# Exploring a nanobody's interface with a DUF721 protein

The starting design is a nanobody set against helices and a short loop of a DUF721 domain-containing protein from Nitrospirales. All structures are models, and every effect on binding is calculated rather than measured.

Target: MTQSKKMLFPFTPLSVAVNHFIRNCGLEGKLREYTLKDRWDEIVGEPISSHARPDTIRFGTLYVLVDSSAWLQQLTFLKPELIRKIENNMNENIIKDIIFRLGLQPPSRS

Starting nanobody: EVQLVESGGGLVQAGGSLRLSCVASGITISNNQMAWYRQPPGNERDWVATITPIGTYYADSVKGRFTVSRDNAKNTLYLQMNSLEPEDTATYYCWDQDTKIWGQGTLVTVSS

Co-folded model of the target and the binder:
């Protein structure tokens, strides 16, 4: 038992072993992207969640699709707040910037 | 400890007005994203209104009749409800998006 990280535990719980395997297989980035997408509504709330959806993360930049230019403008003003909300929820600084693009189908409205 | 307490609900006739209050303790809400939701009897909780640092937003069903606001000195969120309809009957809840805390709700009943 001379491996540096295994010295933290006298035994290795299955959850710890699974996490090390994921990192070694290079899937960590895709898992973080999936987690952000899964938690998006919780992170941003209504009405933002109805008008903006996360698309992808590339090199620390989150691409977000919005359904109107009005929302694109408003969310640009909220960008620092959105970054902080993501960091707080994810407990990591995975996003350095957000780019908003038009590209969502407008939601149904009455 | 963080707590949201709603008040101001009651029985009102259609066409009437009520102002709901949500007093926050344990946090300062002046720059938080805050919202009002409502749960009609026997139905799911619906979004009503949101206030952010840059603006206010309303569900279509309440737009023009309801106004969300806050008083930073009193650490209180408000919902002014005008031109009430029987369909507005629900338990109204205050929600803080930043802390993920719900209030316990205040019942509004609108009679015809």
């Amino acid at each position: 038992m001379t491996q540096s990280k295994k010295m933290l535990f006298p035994f290795t719980p299955l959850s710890v072993a699974v996490n090390h395997f994921i990192r070694n297989c290079g899937l960590e980035g895709k898992l973080r992207e999936y987690t952000l997408k899964d938690r998006w509504d919780e992170i941003v709330g209504e009405p933002i969640s109805s008008h903006a959806r996360p698309d992808t993360i590339r090199f620390g930049t989150l691409y977000v699709l919005v359904d109107s230019s009005a929302w694109l403008q408003q969310l640009t003003f909220l960008k620092p707040e959105l970054i902080r909300k993501i960091e707080n929820n994810m407990n990591e600084n995975i996003i350095k910037d957000i780019i908003f693009r038009l590209g969502l189908q407008p939601p149904s409205r009455s | 400890e963080v707590q949201l307490v709603e008040s101001g609900g009651g029985l009102v006739q259609a066409g009437g007005s009520l102002r709901l209050s949500c007093v926050a303790s344990g946090i300062t809400i002046s720059n938080n994203q805050m919202a009002w939701y409502r749960q009609p009897p026997g139905n799911e909780r619906d979004w009503v209104a949101t206030i952010t640092p840059i603006g206010t937003y309303y569900a279509d069903s309440v737009k023009g009749r309801f106004t969300v606001s806050r008083d930073n000195a009193k650490n209180t969120l408000y919902l002014q409800m005008n031109s009430l309809e029987p369909e507005d009957t629900a338990t109204y809840y205050c929600w803080d998006q930043d802390t993920k805390i719900w209030g316990q709700g205040t019942l509004v009943t609108v009679s015809s």

Numbering runs sequentially along each chain, not by an antibody scheme. The binder's framework Trp47 and CDR2 Thr50 rest on target Pro47, with Trp47 also covering target Glu46 and Thr50 hydrogen-bonding to its backbone. Also in CDR2, Ile54 lies against target Phe77 and Leu78, while Tyr57 meets target Pro47 and Trp71 and hydrogen-bonds to Gln74.

CDR1 Gln33 hydrogen-bonds to the target backbone at Val44, and CDR3 Gln97 and Lys100 do so at Glu42. Binder Asp98 forms a salt bridge with target Lys85, near the like-charged Glu81.

## Round 1

Q: What does Y57L do to the starting design?

A: It is predicted to impair binding severely, and no reliable pose emerges. Leucine lacks tyrosine's flat ring for target Pro47 and Trp71 and its hydroxyl for Gln74; either loss could matter.

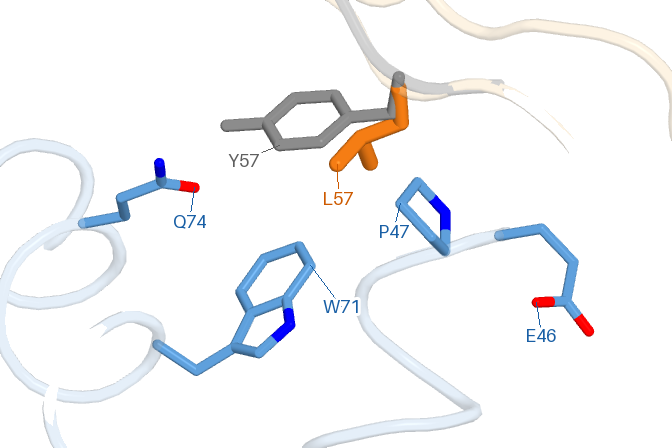
Y57L (old side chain gray, new orange) overlaid on the earlier pose, with target Glu46, Pro47, Trp71 and Gln74 in blue. Here and below, any dashes link polar atoms that lie close in one sampled model; the description keeps to bonds found in a majority of the models.

## Round 2

Q: How does Q33F+D98G fare?

A: The pair is predicted to destabilize the complex greatly, leaving its arrangement uncertain. Phenylalanine cannot make a side-chain hydrogen bond to target Val44, and glycine cannot pair with Lys85. Their effects cannot be separated.

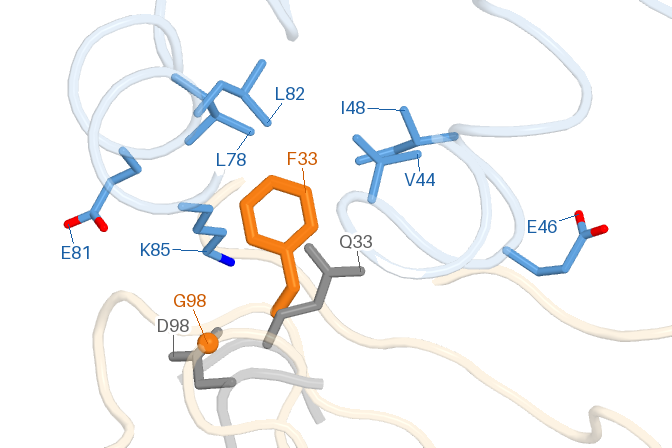
Q33F+D98G with target Val44, Glu81 and Lys85.

## Round 3

Q: What about I54T+Y57Q in CDR2?

A: These mutations are predicted to impair binding, and the nanobody finds no dependable placement. Both put polar groups where greasy surfaces meet, plausibly a poor match for target Phe77, Leu78 and Trp71.

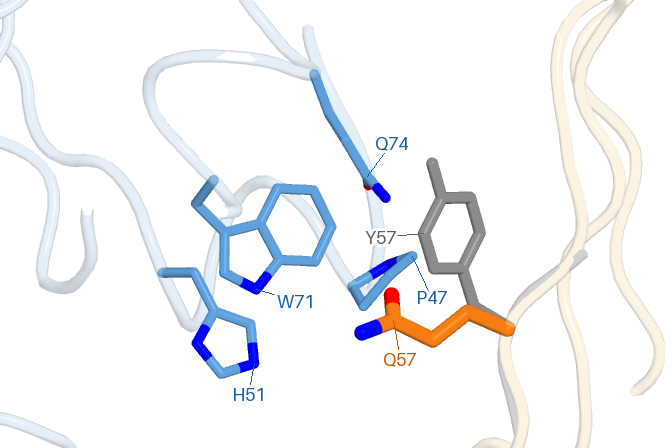
Y57Q overlaid on the earlier pose, near target Pro47, Trp71 and Gln74.

## Round 4

Q: What follows from P53V+Y57P?

A: A large destabilization is predicted, with no trustworthy pose. Binder Pro53 has no consistent target contact to lose, but moving a proline may reshape CDR2, and the ring against target Trp71 is gone.

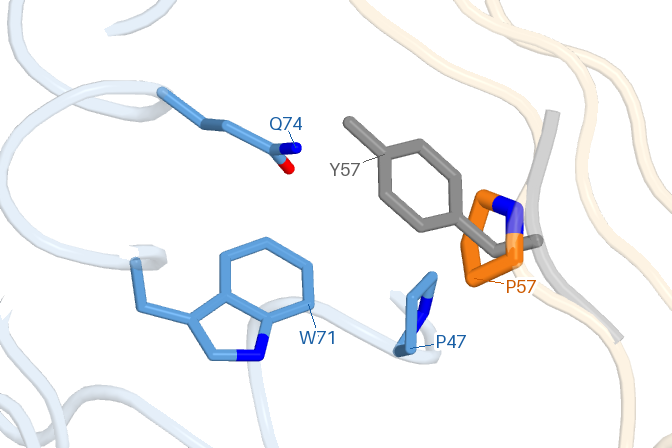
Y57P overlaid on the earlier pose, beside target Pro47, Trp71 and Gln74.

## Round 5

Q: What happens with I54M alone?

A: Methionine is predicted to impair binding sharply, and the docking becomes uncertain. It is still hydrophobic, so the fit against target Phe77 and Leu78 may depend on isoleucine's compact, branched shape.

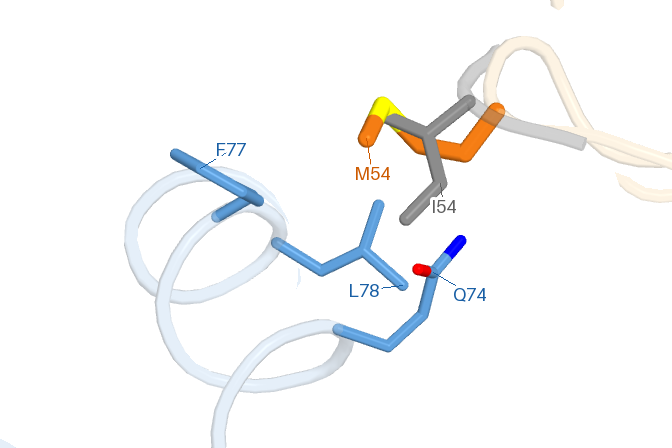
I54M with target Gln74, Phe77 and Leu78.

## Round 6

Q: Where does P53Q+Y57T leave the design?

A: It is predicted to destabilize the complex heavily, and no clear pose results. Threonine keeps a hydroxyl but is probably too short to span target Pro47, Trp71 and Gln74. The glutamine's share is unknown.

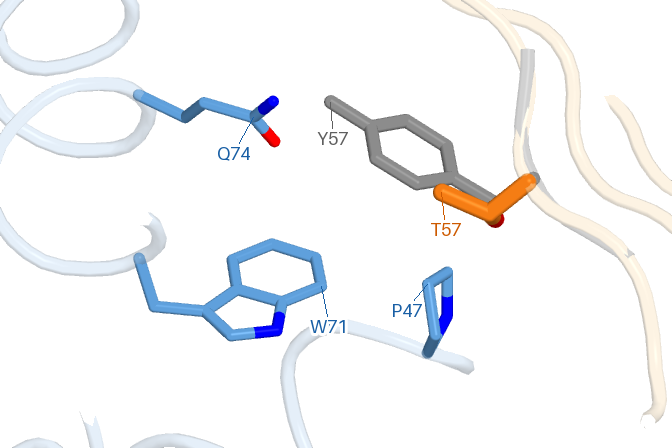
Y57T overlaid on the earlier pose, by target Pro47, Trp71 and Gln74.

## Round 7

Q: What is the effect of T50D+Y57F?

A: Binding is predicted to be badly impaired, with the pose unresolved. Phenylalanine keeps the ring but gives up the bond to target Gln74. Aspartate brings negative charge beside target Glu46, where threonine bonds to the backbone. Either could be responsible.

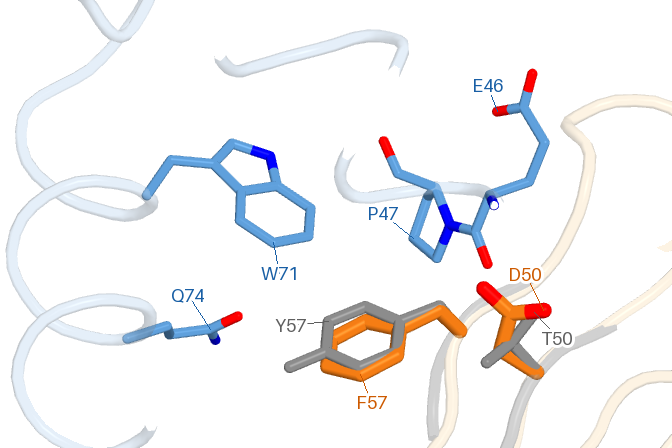
T50D+Y57F overlaid on the earlier pose, with target Glu46, Pro47, Trp71 and Gln74.

## Round 8

Q: What does T52L do in CDR2?

A: It is predicted to improve binding greatly and becomes the current lead. Threonine makes no lasting target contact, whereas leucine grazes target Ile48 and Leu78. It may extend the hydrophobic patch, though such light contacts do not fully explain the gain.

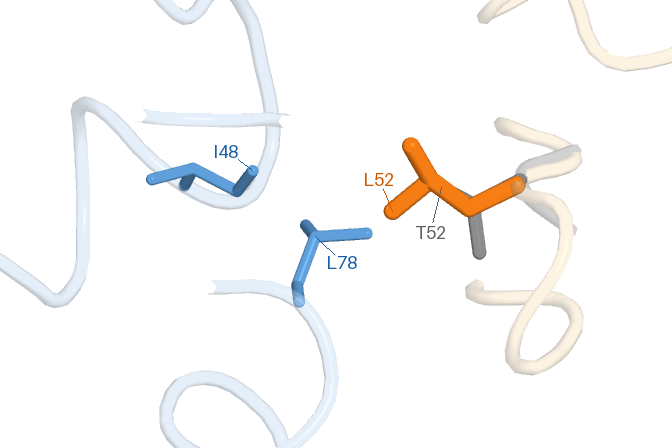
T52L with target Ile48 and Leu78.

## Round 9

Q: With Leu52 in place, how does I54L+Y57Q fare?

A: It is predicted to impair binding severely and yields no credible pose. Binder Ile54, now against target Gln74 and Leu78, changes its branching, while position 57 loses its ring. Both may disturb the packing.

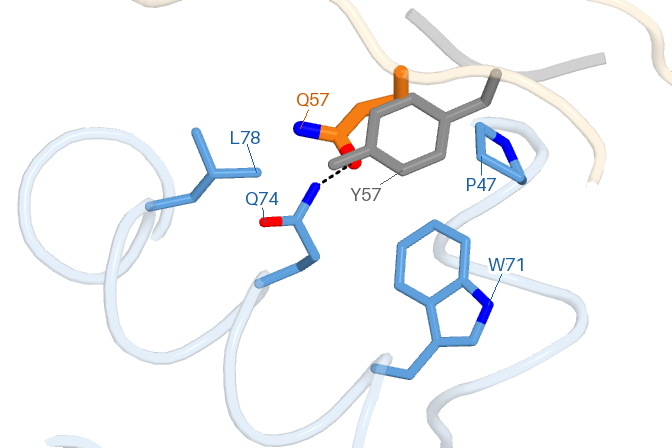
Y57Q near target Pro47, Trp71, Gln74 and Leu78.

## Round 10

Q: What does P53A do to the current lead?

A: Predicted binding is essentially unchanged, so the mutation is not kept. Neither proline nor alanine holds a regular contact with the target.

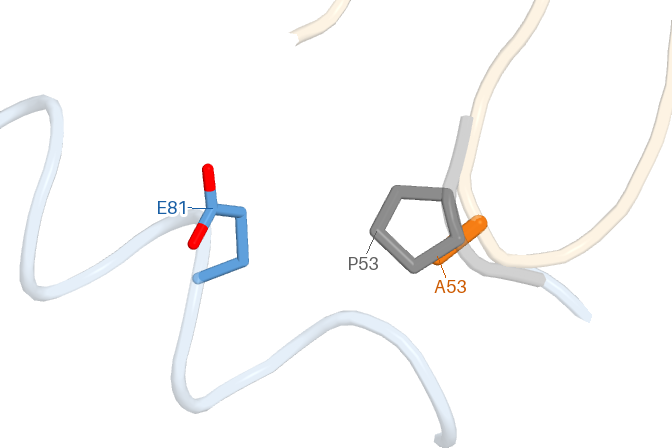
P53A with target Glu81.

## Round 11

Q: What comes of G55A+Y57F?

A: The pair is predicted to stabilize the complex and becomes the current lead. Binder Phe57 loses the Gln74 hydrogen bond but keeps target Pro47 and Trp71 and adds Leu78, which binder Ala55 also brushes. Elsewhere, binder Gln33 gains contact with target Lys85, and Gln97 with Gly45.

Neither mutation earns the credit alone. Still, the tyrosine hydroxyl appears dispensable here, casting suspicion on the aspartate in round 7.

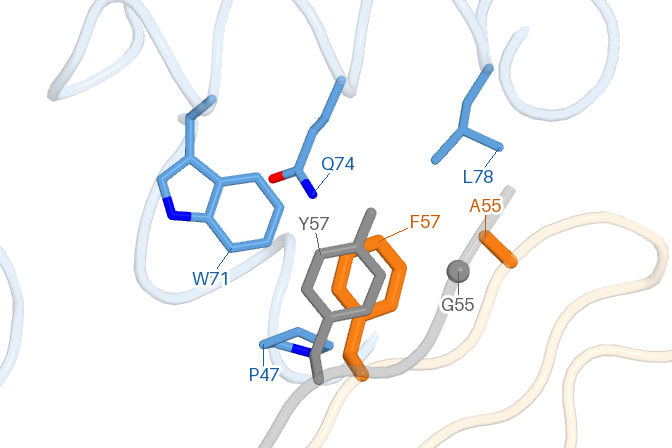
G55A+Y57F with target Pro47, Trp71, Gln74 and Leu78.

## Round 12

Q: How does the new lead respond to L52D+A55T?

A: Strong destabilization is predicted, and the pose is no longer well defined. Binder Leu52 now rests against target Glu81, which would likely repel aspartate. Threonine may also crowd target Leu78, which alanine just reaches.

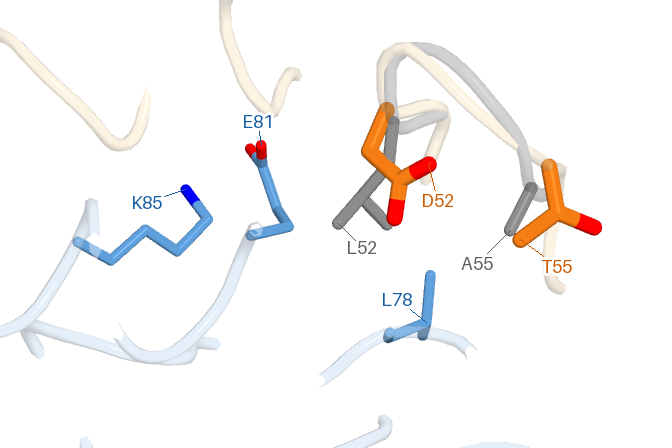
L52D+A55T overlaid on the earlier pose, near target Leu78, Glu81 and Lys85.

## Round 13

Q: What does P53A do alongside Ala55 and Phe57?

A: This time it is predicted to impair binding. Proline and alanine both skim target Glu81, and binder Leu52 even gains packing on Leu78, so the contacts offer no explanation. Proline's rigidity may matter more in this version of the loop.

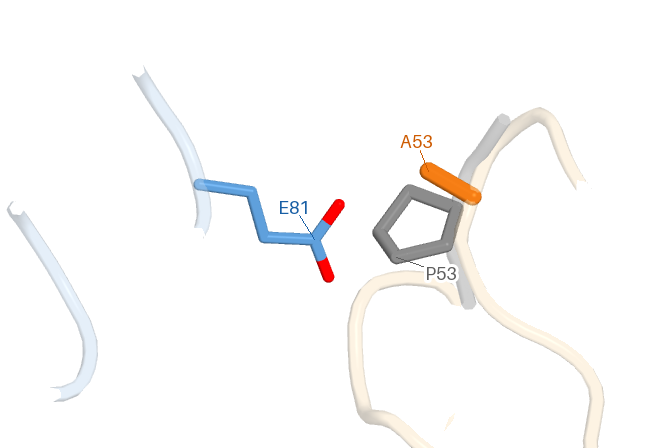
P53A beside target Glu81.

## Round 14

Q: What happens with F57I?

A: Isoleucine is predicted to destabilize the complex greatly, with no convincing pose. As in round 1, an aliphatic side chain seems unable to replace a ring across target Pro47, Trp71 and, now, Leu78.

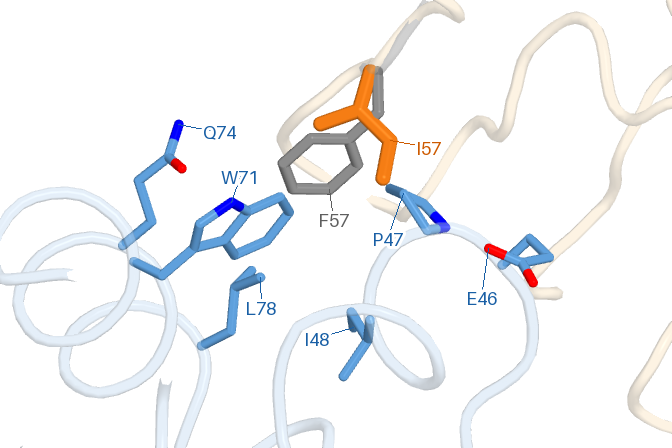
F57I overlaid on the earlier pose, among target Pro47, Trp71, Gln74 and Leu78.

## Round 15

Q: How does F57K+K100R compare?

A: It is predicted to impair binding substantially. Binder Arg100 preserves lysine's contacts with target Glu42, and Lys57 lies along Pro47 and Trp71 and hydrogen-bonds to Gln74. But positions 57 and 54 both lose target Leu78, and binder Gln33 loses a hydrogen bond to Lys85. Regaining the Gln74 bond apparently cannot compensate, though neither mutation is isolated.

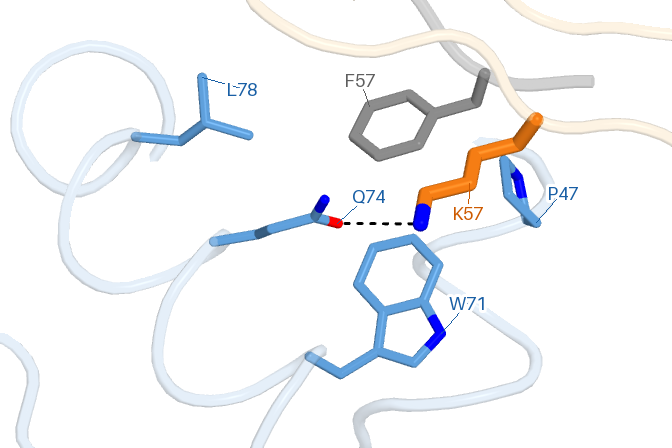
F57K with target Pro47, Trp71, Gln74 and Leu78.

## Round 16

Q: What about T50D+P53K?

A: A large loss of stability is predicted, and the placement is uncertain. Unlike threonine, charged aspartate cannot donate a hydrogen bond to target Glu46's backbone. Lysine might attract nearby target Glu81, but it replaces the loop's proline, so both mutations are suspect.

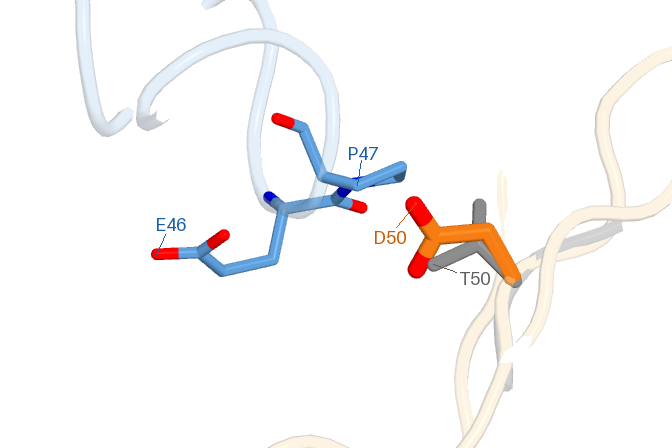
T50D overlaid on the earlier pose, beside target Glu46 and Pro47.

## Round 17

Q: What results from F57L+Q97N?

A: The combination is predicted to impair binding severely, leaving no reliable pose. Leucine again removes the ring from target Pro47 and Trp71, and the shorter asparagine may not reach the Glu42 backbone or Gly45 as glutamine does.

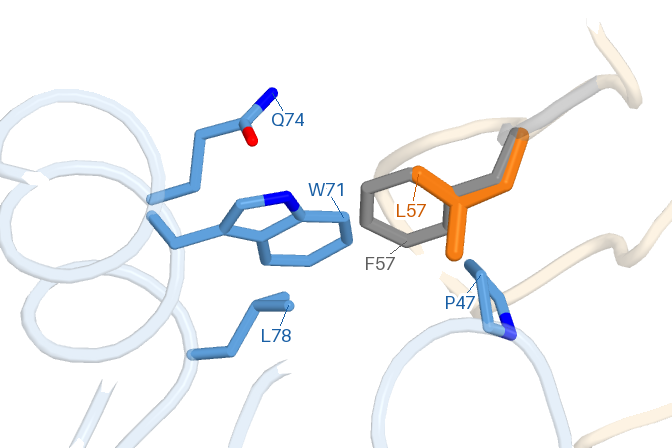
F57L overlaid on the earlier pose, near target Pro47, Trp71, Gln74 and Leu78.

## What this target wants

The best design is the round 11 lead, carrying T52L+G55A+Y57F. It is predicted to bind far better than the start, with moderate confidence in the modelled interface.

Final nanobody: EVQLVESGGGLVQAGGSLRLSCVASGITISNNQMAWYRQPPGNERDWVATILPIATFYADSVKGRFTVSRDNAKNTLYLQMNSLEPEDTATYYCWDQDTKIWGQGTLVTVSS

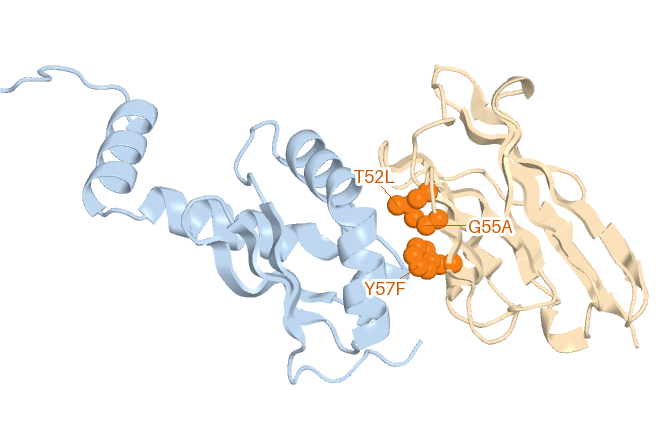
The final complex, with the target pale blue, the binder pale orange and the side chains that differ from the start as orange spheres.

The predictions favor a hydrophobic CDR2 surface across target Pro47, Trp71, Phe77 and Leu78. On the binder, that means an aromatic ring at 57, isoleucine at 54 and leucine at 52, the only mutation to bring a gain by itself. Alanine at 55 accompanies Phe57 well, and proline is the safer choice at 53.

Around this patch, the models retain binder Trp47 and Thr50 on target Glu46 and Pro47, backbone hydrogen bonds from Gln33, Gln97 and Lys100, and the Asp98 salt bridge to target Lys85. None of these residues is tested alone.

The predictions disfavor non-aromatic side chains at 57 and methionine at 54. On the weaker evidence of paired mutations, they also discourage other replacements at 54 and acidic residues at 50 or 52, next to the target's glutamates.